Client: The target is a STAS domain-containing protein from Alteromonadales. The site is a leucine-rich helical patch bordered by loops and charged residues, and the binder is a nanobody.

Target sequence: MINLANAQAHKIVSLPNDFSGFAVDGFKDEFEGLVDTDTDFIILDFSKTEFIDSSGIGAVVFLYKRIEKKSHKLSLLNVTGQPFKLMNLLRVDKTIPFIDSI

Starting nanobody: EVQLVESGGGVVQPGGSLRLSCAASGFTFKSALNIWYRQAAGIERELIASIFSGIPPYYVDSVKGRFTISRDNSENTMYLQMNSLRAEDTGLYYCASIVFRRGPGGLEDEDYWGQGTLVTVSS

In silico complex, binder last:
């Protein structure tokens, strides 16, 4: 049997419209789960996300560092608008891949 | 009534140091994205350093290890310490601040710019 989970498996987490403040705190346990997942490819989906603040950026960067330590891959899907402007100015896009499709 | 005022530019020999300041009035730096840009003759304005709460500062490769961005929230002032200056560092240095917030009609951001301060590194 071909292991289709490994060939096509991604763990995708959809971020809320406003990824700041208390919303970031609410994702703490899910991000810990992403570090511990058995899937090599992890995606944060920004399709609904219109706003991110410094705590949201910090959470994403911290997650990236922990995932990279395990030799897994993090990608950010559909980053547009204010999240793109902020992350581009911070050069997050130079470190963490931005993708438009899986 | 919102102002960013740069200071500390001047003429310096290669290998020398300068410290640029950017003082803000009418808003607070603490929650803003704060940026130093550089514009040399014939080149587009280049982001060279940025500081934002909760993450390490960013530096473009050409200044990394030589320049340090910092912020004093009690004085509402941002700094750029420039060491080991080279002729290529000559240019007009601008501070910029971007305030991101969510308003009643959706996303709002405000971009503020200083007038610039000239740095000349003599050859």
């Amino acid at each position: 049997m071909i292991n289709l989970a490994n060939a096509q498996a991604h763990k995708i987490v959809s971020l809320p419209n406003d990824f700041s403040g208390f919303a970031v705190d609410g994702f703490k346990d899910e991000f810990e789960g992403l570090v511990d997942t058995d899937t090599d490819f992890i995606i944060l989906d920004f399709s609904k996300t219109e706003f991110i603040d410094s705590s949201g950026i910090g959470a994403v960067v911290f997650l990236y560092k922990r995932i990279e330590k395990k030799s897994h891959k993090l990608s950010l899907l559909n980053v547009t608008g204010q999240p793109f402007k902020l992350m581009n100015l911070l050069r997050v896009d130079k470190t963490i891949p931005f993708i438009d499709s899986i | 009534e919102v102002q960013l005022v740069e200071s500390g530019g001047g003429v310096v020999q290669p290998g020398g140091s300068l410290r640029l300041s950017c003082a803000a009035s009418g808003f607070t730096f603490k929650s803003a994205l704060n940026i130093w840009y550089r514009q040399a003759a014939g080149i587009e304005r280049e982001l060279i350093a940025s500081i934002f709460s909760g993450i390490p500062p960013y530096y473009v490769d050409s200044v990394k290890g030589r320049f340090t961005i910092s912020r004093d929230n009690s004085e509402n002032t941002m700094y750029l310490q420039m060491n080991s200056l080279r002729a290529e560092d000559t240019g007009l240095y601008y501070c910029a601040s971007i305030v991101f917030r969510r308003g009643p009609g959706g996303l709002e951001d405000e971009d503020y710019w200083g007038q610039g301060t000239l740095v000349t590194v003599s050859s």

Consultant: Every structure and outcome here is computed from predicted models of the interface, not measured. Numbering is sequential along each chain, not by an antibody scheme. Each mutant is compared with the parent, the best design so far.

Client: In the nanobody's CDR1, Leu33 rests against target Leu86, Leu89 and Leu90. What does Leu33Tyr do?

Consultant: It is predicted to be strongly deleterious. No reliable binding pose emerges, perhaps because a large ring with a polar tip fits badly among those leucines.

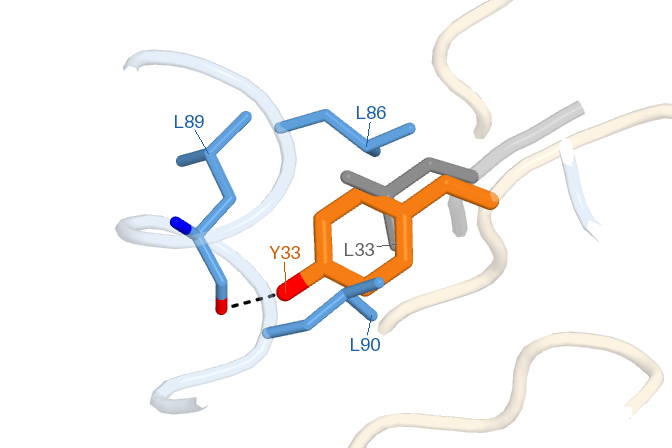
Leu33Tyr, with the old side chain in gray, the new one in orange, and target Leu86, Leu89 and Leu90 in blue. Dashes in these pictures mark polar contacts in a single prediction; the text follows the consensus of the predictions, so the two can differ.

Client: Phe100 in CDR3 lies against target Gln82, Lys85 and Leu86. How about Phe100Tyr?

Consultant: That comes out far behind in the prediction, with no dependable pose. The only addition is a hydroxyl, which may lack room or a hydrogen-bond partner.

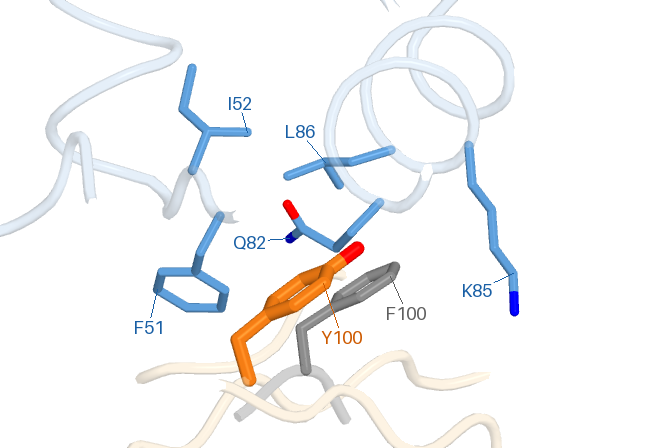
Phe100Tyr among target Phe51, Gln82, Lys85 and Leu86.

Client: Back at Leu33, on the target's leucines, what about Leu33Ile?

Consultant: It is predicted to be beneficial and becomes the parent. Ile33 keeps target Leu86 and Leu89 but leaves Leu90, while binder Ile98 picks up Leu89. Branching nearer the backbone may improve the fit without adding bulk.

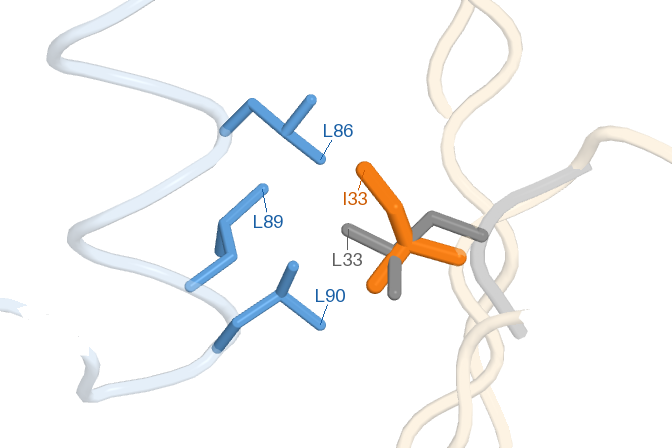
Leu33Ile beside target Leu86, Leu89 and Leu90.

Client: In this parent, Arg102 in CDR3 forms a salt bridge with target Asp18 and touches Phe51. And Arg102Asn?

Consultant: It is a much poorer predicted binder, and its placement is uncertain. Short, neutral asparagine probably cannot replace arginine's reach and charge.

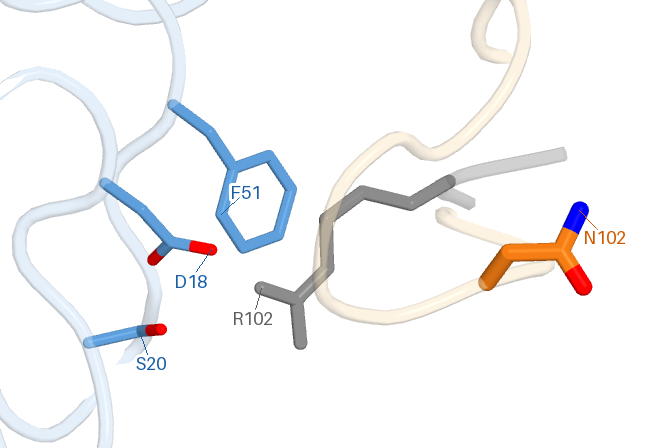
Arg102Asn laid onto the parent's pose, near target Asp18, Ser20 and Phe51.

Client: What if Phe100His changes the ring facing target Gln82, Lys85 and Leu86?

Consultant: The prediction puts it far behind, without a trustworthy pose. Like tyrosine, histidine brings polar atoms, which suggests this spot prefers a wholly nonpolar ring.

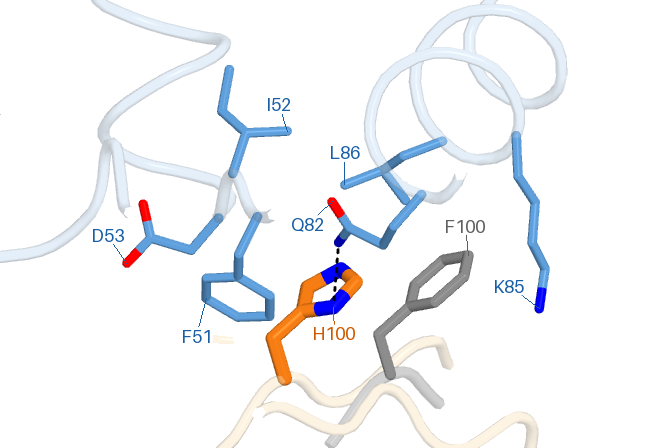
Phe100His with target Phe51, Asp53, Gln82, Lys85 and Leu86.

Client: Ser50 in CDR2 only grazes target Leu89 and Leu90. How does Ser50Trp fare?

Consultant: It is predicted to be deleterious. Trp50 contacts target Leu90 and hydrogen-bonds to its backbone, but the nanobody shifts, and its Ile33 and Ile35 both lose target Leu89. The bulk seems to displace the existing packing.

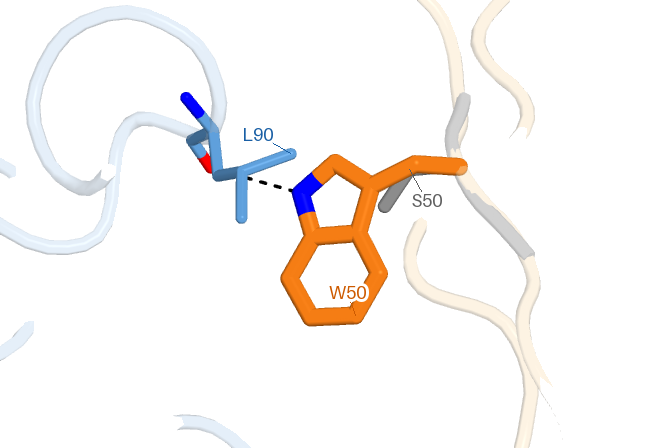
Ser50Trp by target Leu90, with the parent laid onto the new pose.

Client: Ile55, also in CDR2, touches target Ile57, Val61 and Leu90. What happens with Ile55Leu?

Consultant: It comes out ahead in the prediction and is the new parent. Leu55 sits against target Ser54 and Ile57, and binder Ser53 gains a hydrogen bond to Ser54. Binder Phe52 loses target Asp53, and binder Ile98 loses Leu89. Leucine's shape may let CDR2 settle better on the helix.

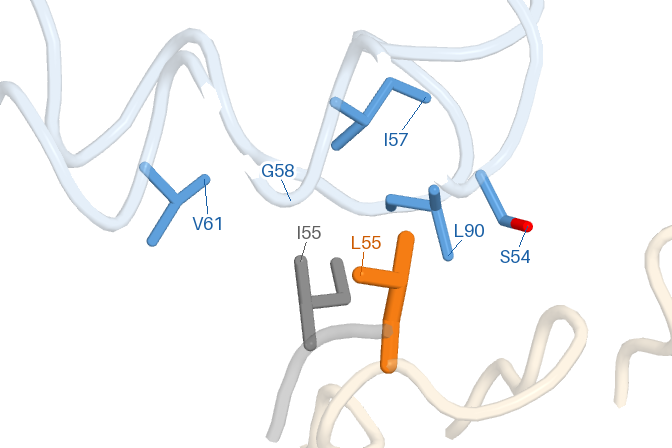
Ile55Leu with target Ser54, Ile57, Val61 and Leu90.

Client: Leu107 in CDR3 leans on target Phe51 and Gln82. What about Leu107Gly?

Consultant: That mutant is a poorer predicted binder. Gly107 makes a backbone-to-backbone hydrogen bond with target Glu50, but this apparently does not repay the lost leucine packing and the lost bond from binder Ser53 to target Ser54.

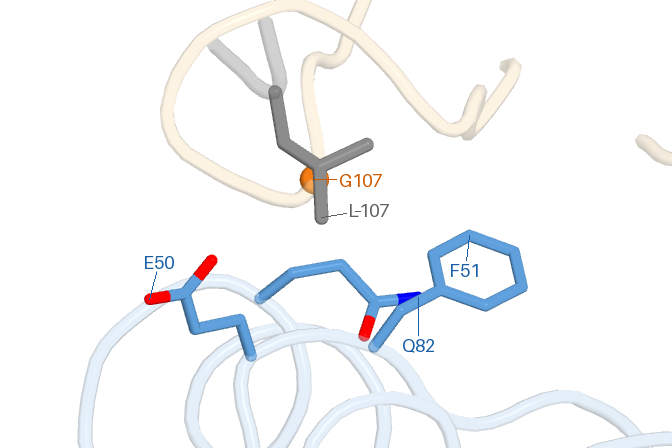
Leu107Gly near target Glu50, Phe51 and Gln82.

Client: Phe52 in CDR2 spans target Ser54, Ile57, Leu86 and Leu90. How does Phe52Ile do?

Consultant: It is predicted to be strongly deleterious. Ile52 retains only Leu90, the pose moves, and binder Ile33, Ile35 and Leu47 all leave target Leu89. The broad ring probably helps set the nanobody's orientation.

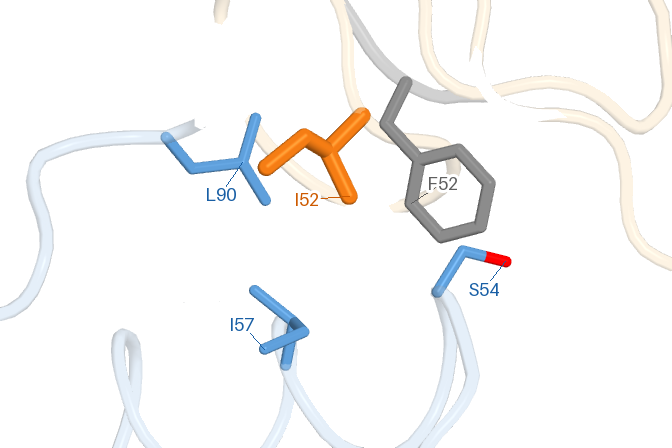
Phe52Ile with target Ser54, Ile57 and Leu90, the parent laid onto the new pose.

Client: Consider Phe52Ile + Leu107Gly + Asp109Tyr. The first two positions have the contacts just described, and Asp109 in CDR3 forms a salt bridge with target Lys85.

Consultant: The combination falls far behind in the prediction. The pose shifts, Ile52 and Gly107 hardly reach the target, and Tyr109 trades the salt bridge for contact with target Gln82 and Leu86. Lost packing and lost charge pairing may both contribute, but their shares cannot be separated.

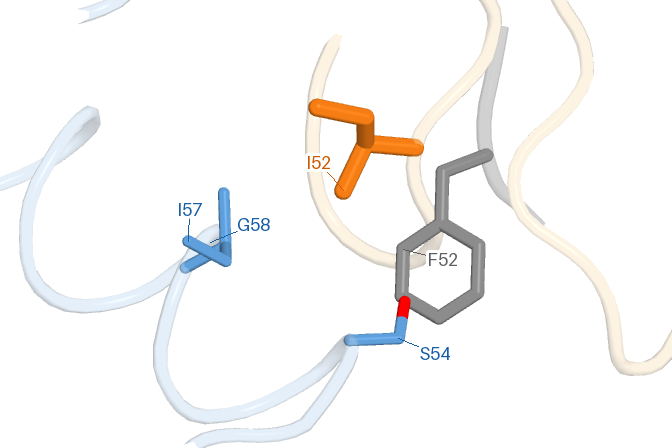
Phe52Ile in the triple mutant, near target Ser54, Ile57 and Gly58, with the parent laid onto the new pose.

Client: In the current parent, Arg102 only brushes target Asp18. What does Arg102Gly do?

Consultant: It gives a much poorer predicted binder with no reliable pose. That faint contact does not explain so large an effect, though glycine might leave CDR3 too flexible.

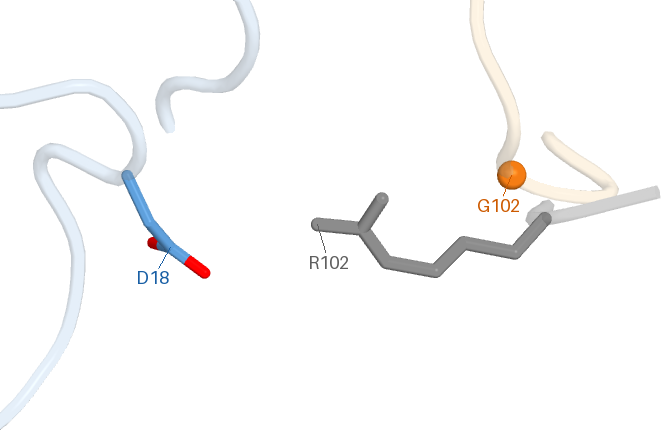
Arg102Gly laid onto the parent's pose, near target Asp18.

Client: Binder Ser50 now hydrogen-bonds to the backbone of target Leu89. And Ser50Thr?

Consultant: It comes out behind in the prediction. Thr50 loses that bond and merely skims target Leu89 and Leu90, while binder Ile33, Leu47 and Phe52 lose some packing. Taken with tryptophan, this suggests little room for more than serine.

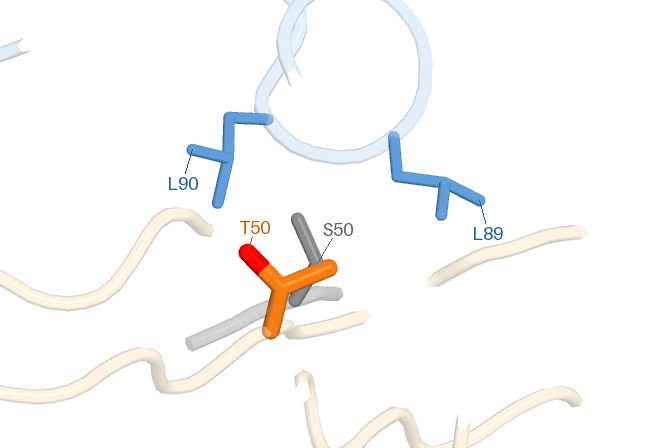
Ser50Thr beside target Leu89 and Leu90.

Client: What about Phe52Tyr + Ser53Asp + Leu107Gly? Phe52 covers target Ser54, Ile57, Leu86 and Leu90, Ser53 bonds to target Ser54, and Leu107 meets target Phe51 and Gln82.

Consultant: This mutant is a better predicted binder, and all three mutations pass into the parent. Tyr52 keeps target Ser54, Leu86 and Leu90, and the binder's new Asp53 both touches and hydrogen-bonds to Ser54. The backbones of binder Gly106 and Gly107 bond to target Glu50, while Arg102 gains target Ser20 and Phe51. Leu107Gly alone is predicted to be deleterious, so the CDR2 mutations may outweigh or complement it. No single mutation can take the credit.

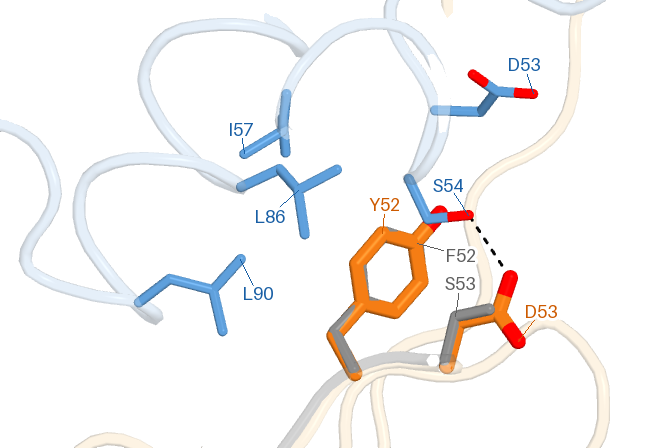
Phe52Tyr + Ser53Asp with target Asp53, Ser54, Ile57, Leu86 and Leu90.

Client: Binder Asp109 still pairs with target Lys85. How does Asp109Met fare?

Consultant: It is predicted to be strongly deleterious. Met109 scarcely meets Lys85, and binder Ile33 and Ile35 lose target Leu89. As with the mutant carrying tyrosine here, losing the negative charge probably removes an anchor.

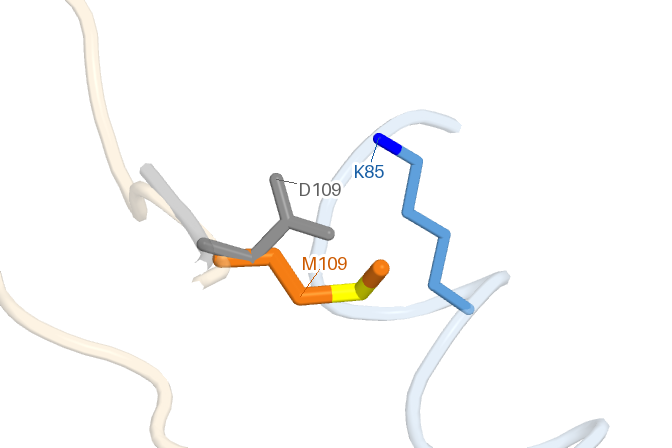
Asp109Met beside target Lys85.

Client: Ile35 in CDR1 touches target Leu89. What about Ile35Tyr?

Consultant: The prediction places it behind the parent. Tyr35 still touches Leu89, and binder Ile98 joins it, so the contacts offer no clear explanation.

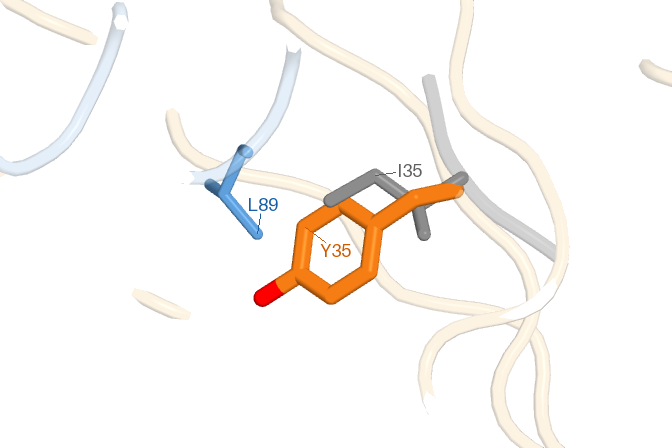
Ile35Tyr next to target Leu89.

Client: Binder Arg102 now forms a salt bridge with target Asp18, hydrogen-bonds to Ser20 and lies against Phe51. What does Arg102Thr do?

Consultant: It is a poorer predicted binder. Thr102 keeps only Phe51, and binder Gly106 and Gly107 lose their bonds to target Glu50. Arginine's long, charged side chain likely helps hold CDR3 against the target's loops.

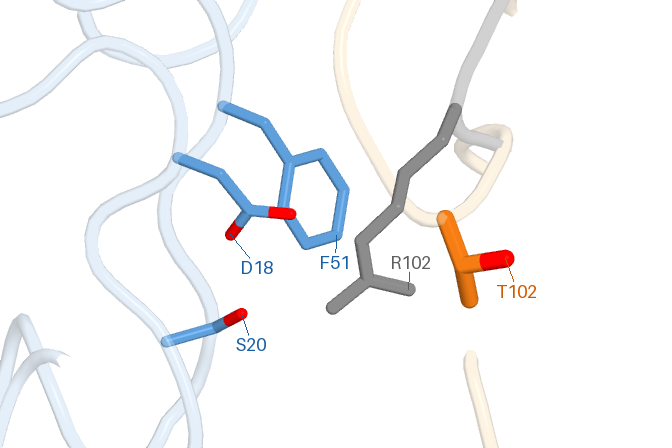
Arg102Thr with target Asp18, Ser20 and Phe51.

Client: Which design ranks highest overall?

Consultant: The one carrying Leu33Ile + Phe52Tyr + Ser53Asp + Ile55Leu + Leu107Gly. It is a far better predicted binder than the start, with a confidently modelled interface.

Its sequence: EVQLVESGGGVVQPGGSLRLSCAASGFTFKSAINIWYRQAAGIERELIASIYDGLPPYYVDSVKGRFTISRDNSENTMYLQMNSLRAEDTGLYYCASIVFRRGPGGGEDEDYWGQGTLVTVSS

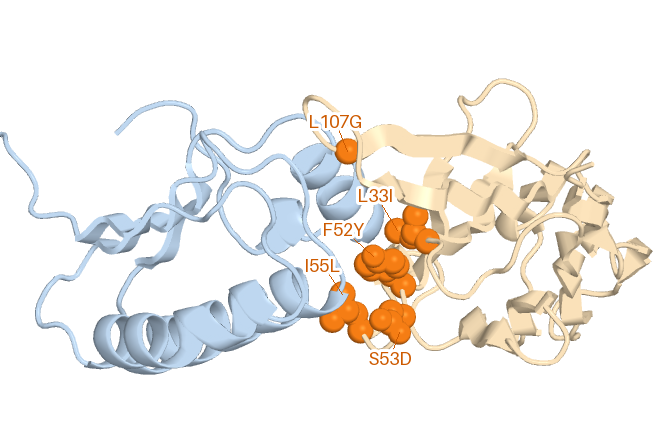
The final complex, with the target in pale blue, the binder in pale orange, and side chains that differ from the start as orange spheres.

Client: So what does this target want from a binder?

Consultant: The predictions favor a close, largely nonpolar fit over target Leu86, Leu89 and Leu90. On the binder, that means isoleucines at 33 and 35, an aromatic ring at 52 and phenylalanine at 100, with Leu47 and Tyr58 extending to target Arg91. Leucine at 55 suits target Ser54 and Ile57, and a small serine at 50 bonds to the target's backbone.

Around that core, they favor complementary polar groups: binder Asp109 and Asp111 at target Lys85, binder Arg102 at target Asp18 and Ser20, and a hydrogen-bonding residue at binder position 53 for target Ser54. Glycine at 107 is favored only in company with the mutations at 52 and 53.

They argue against extra bulk at binder positions 33, 35 and 50, polar rings at 100, removing the ring at 52, and giving up the charge at 102 or 109.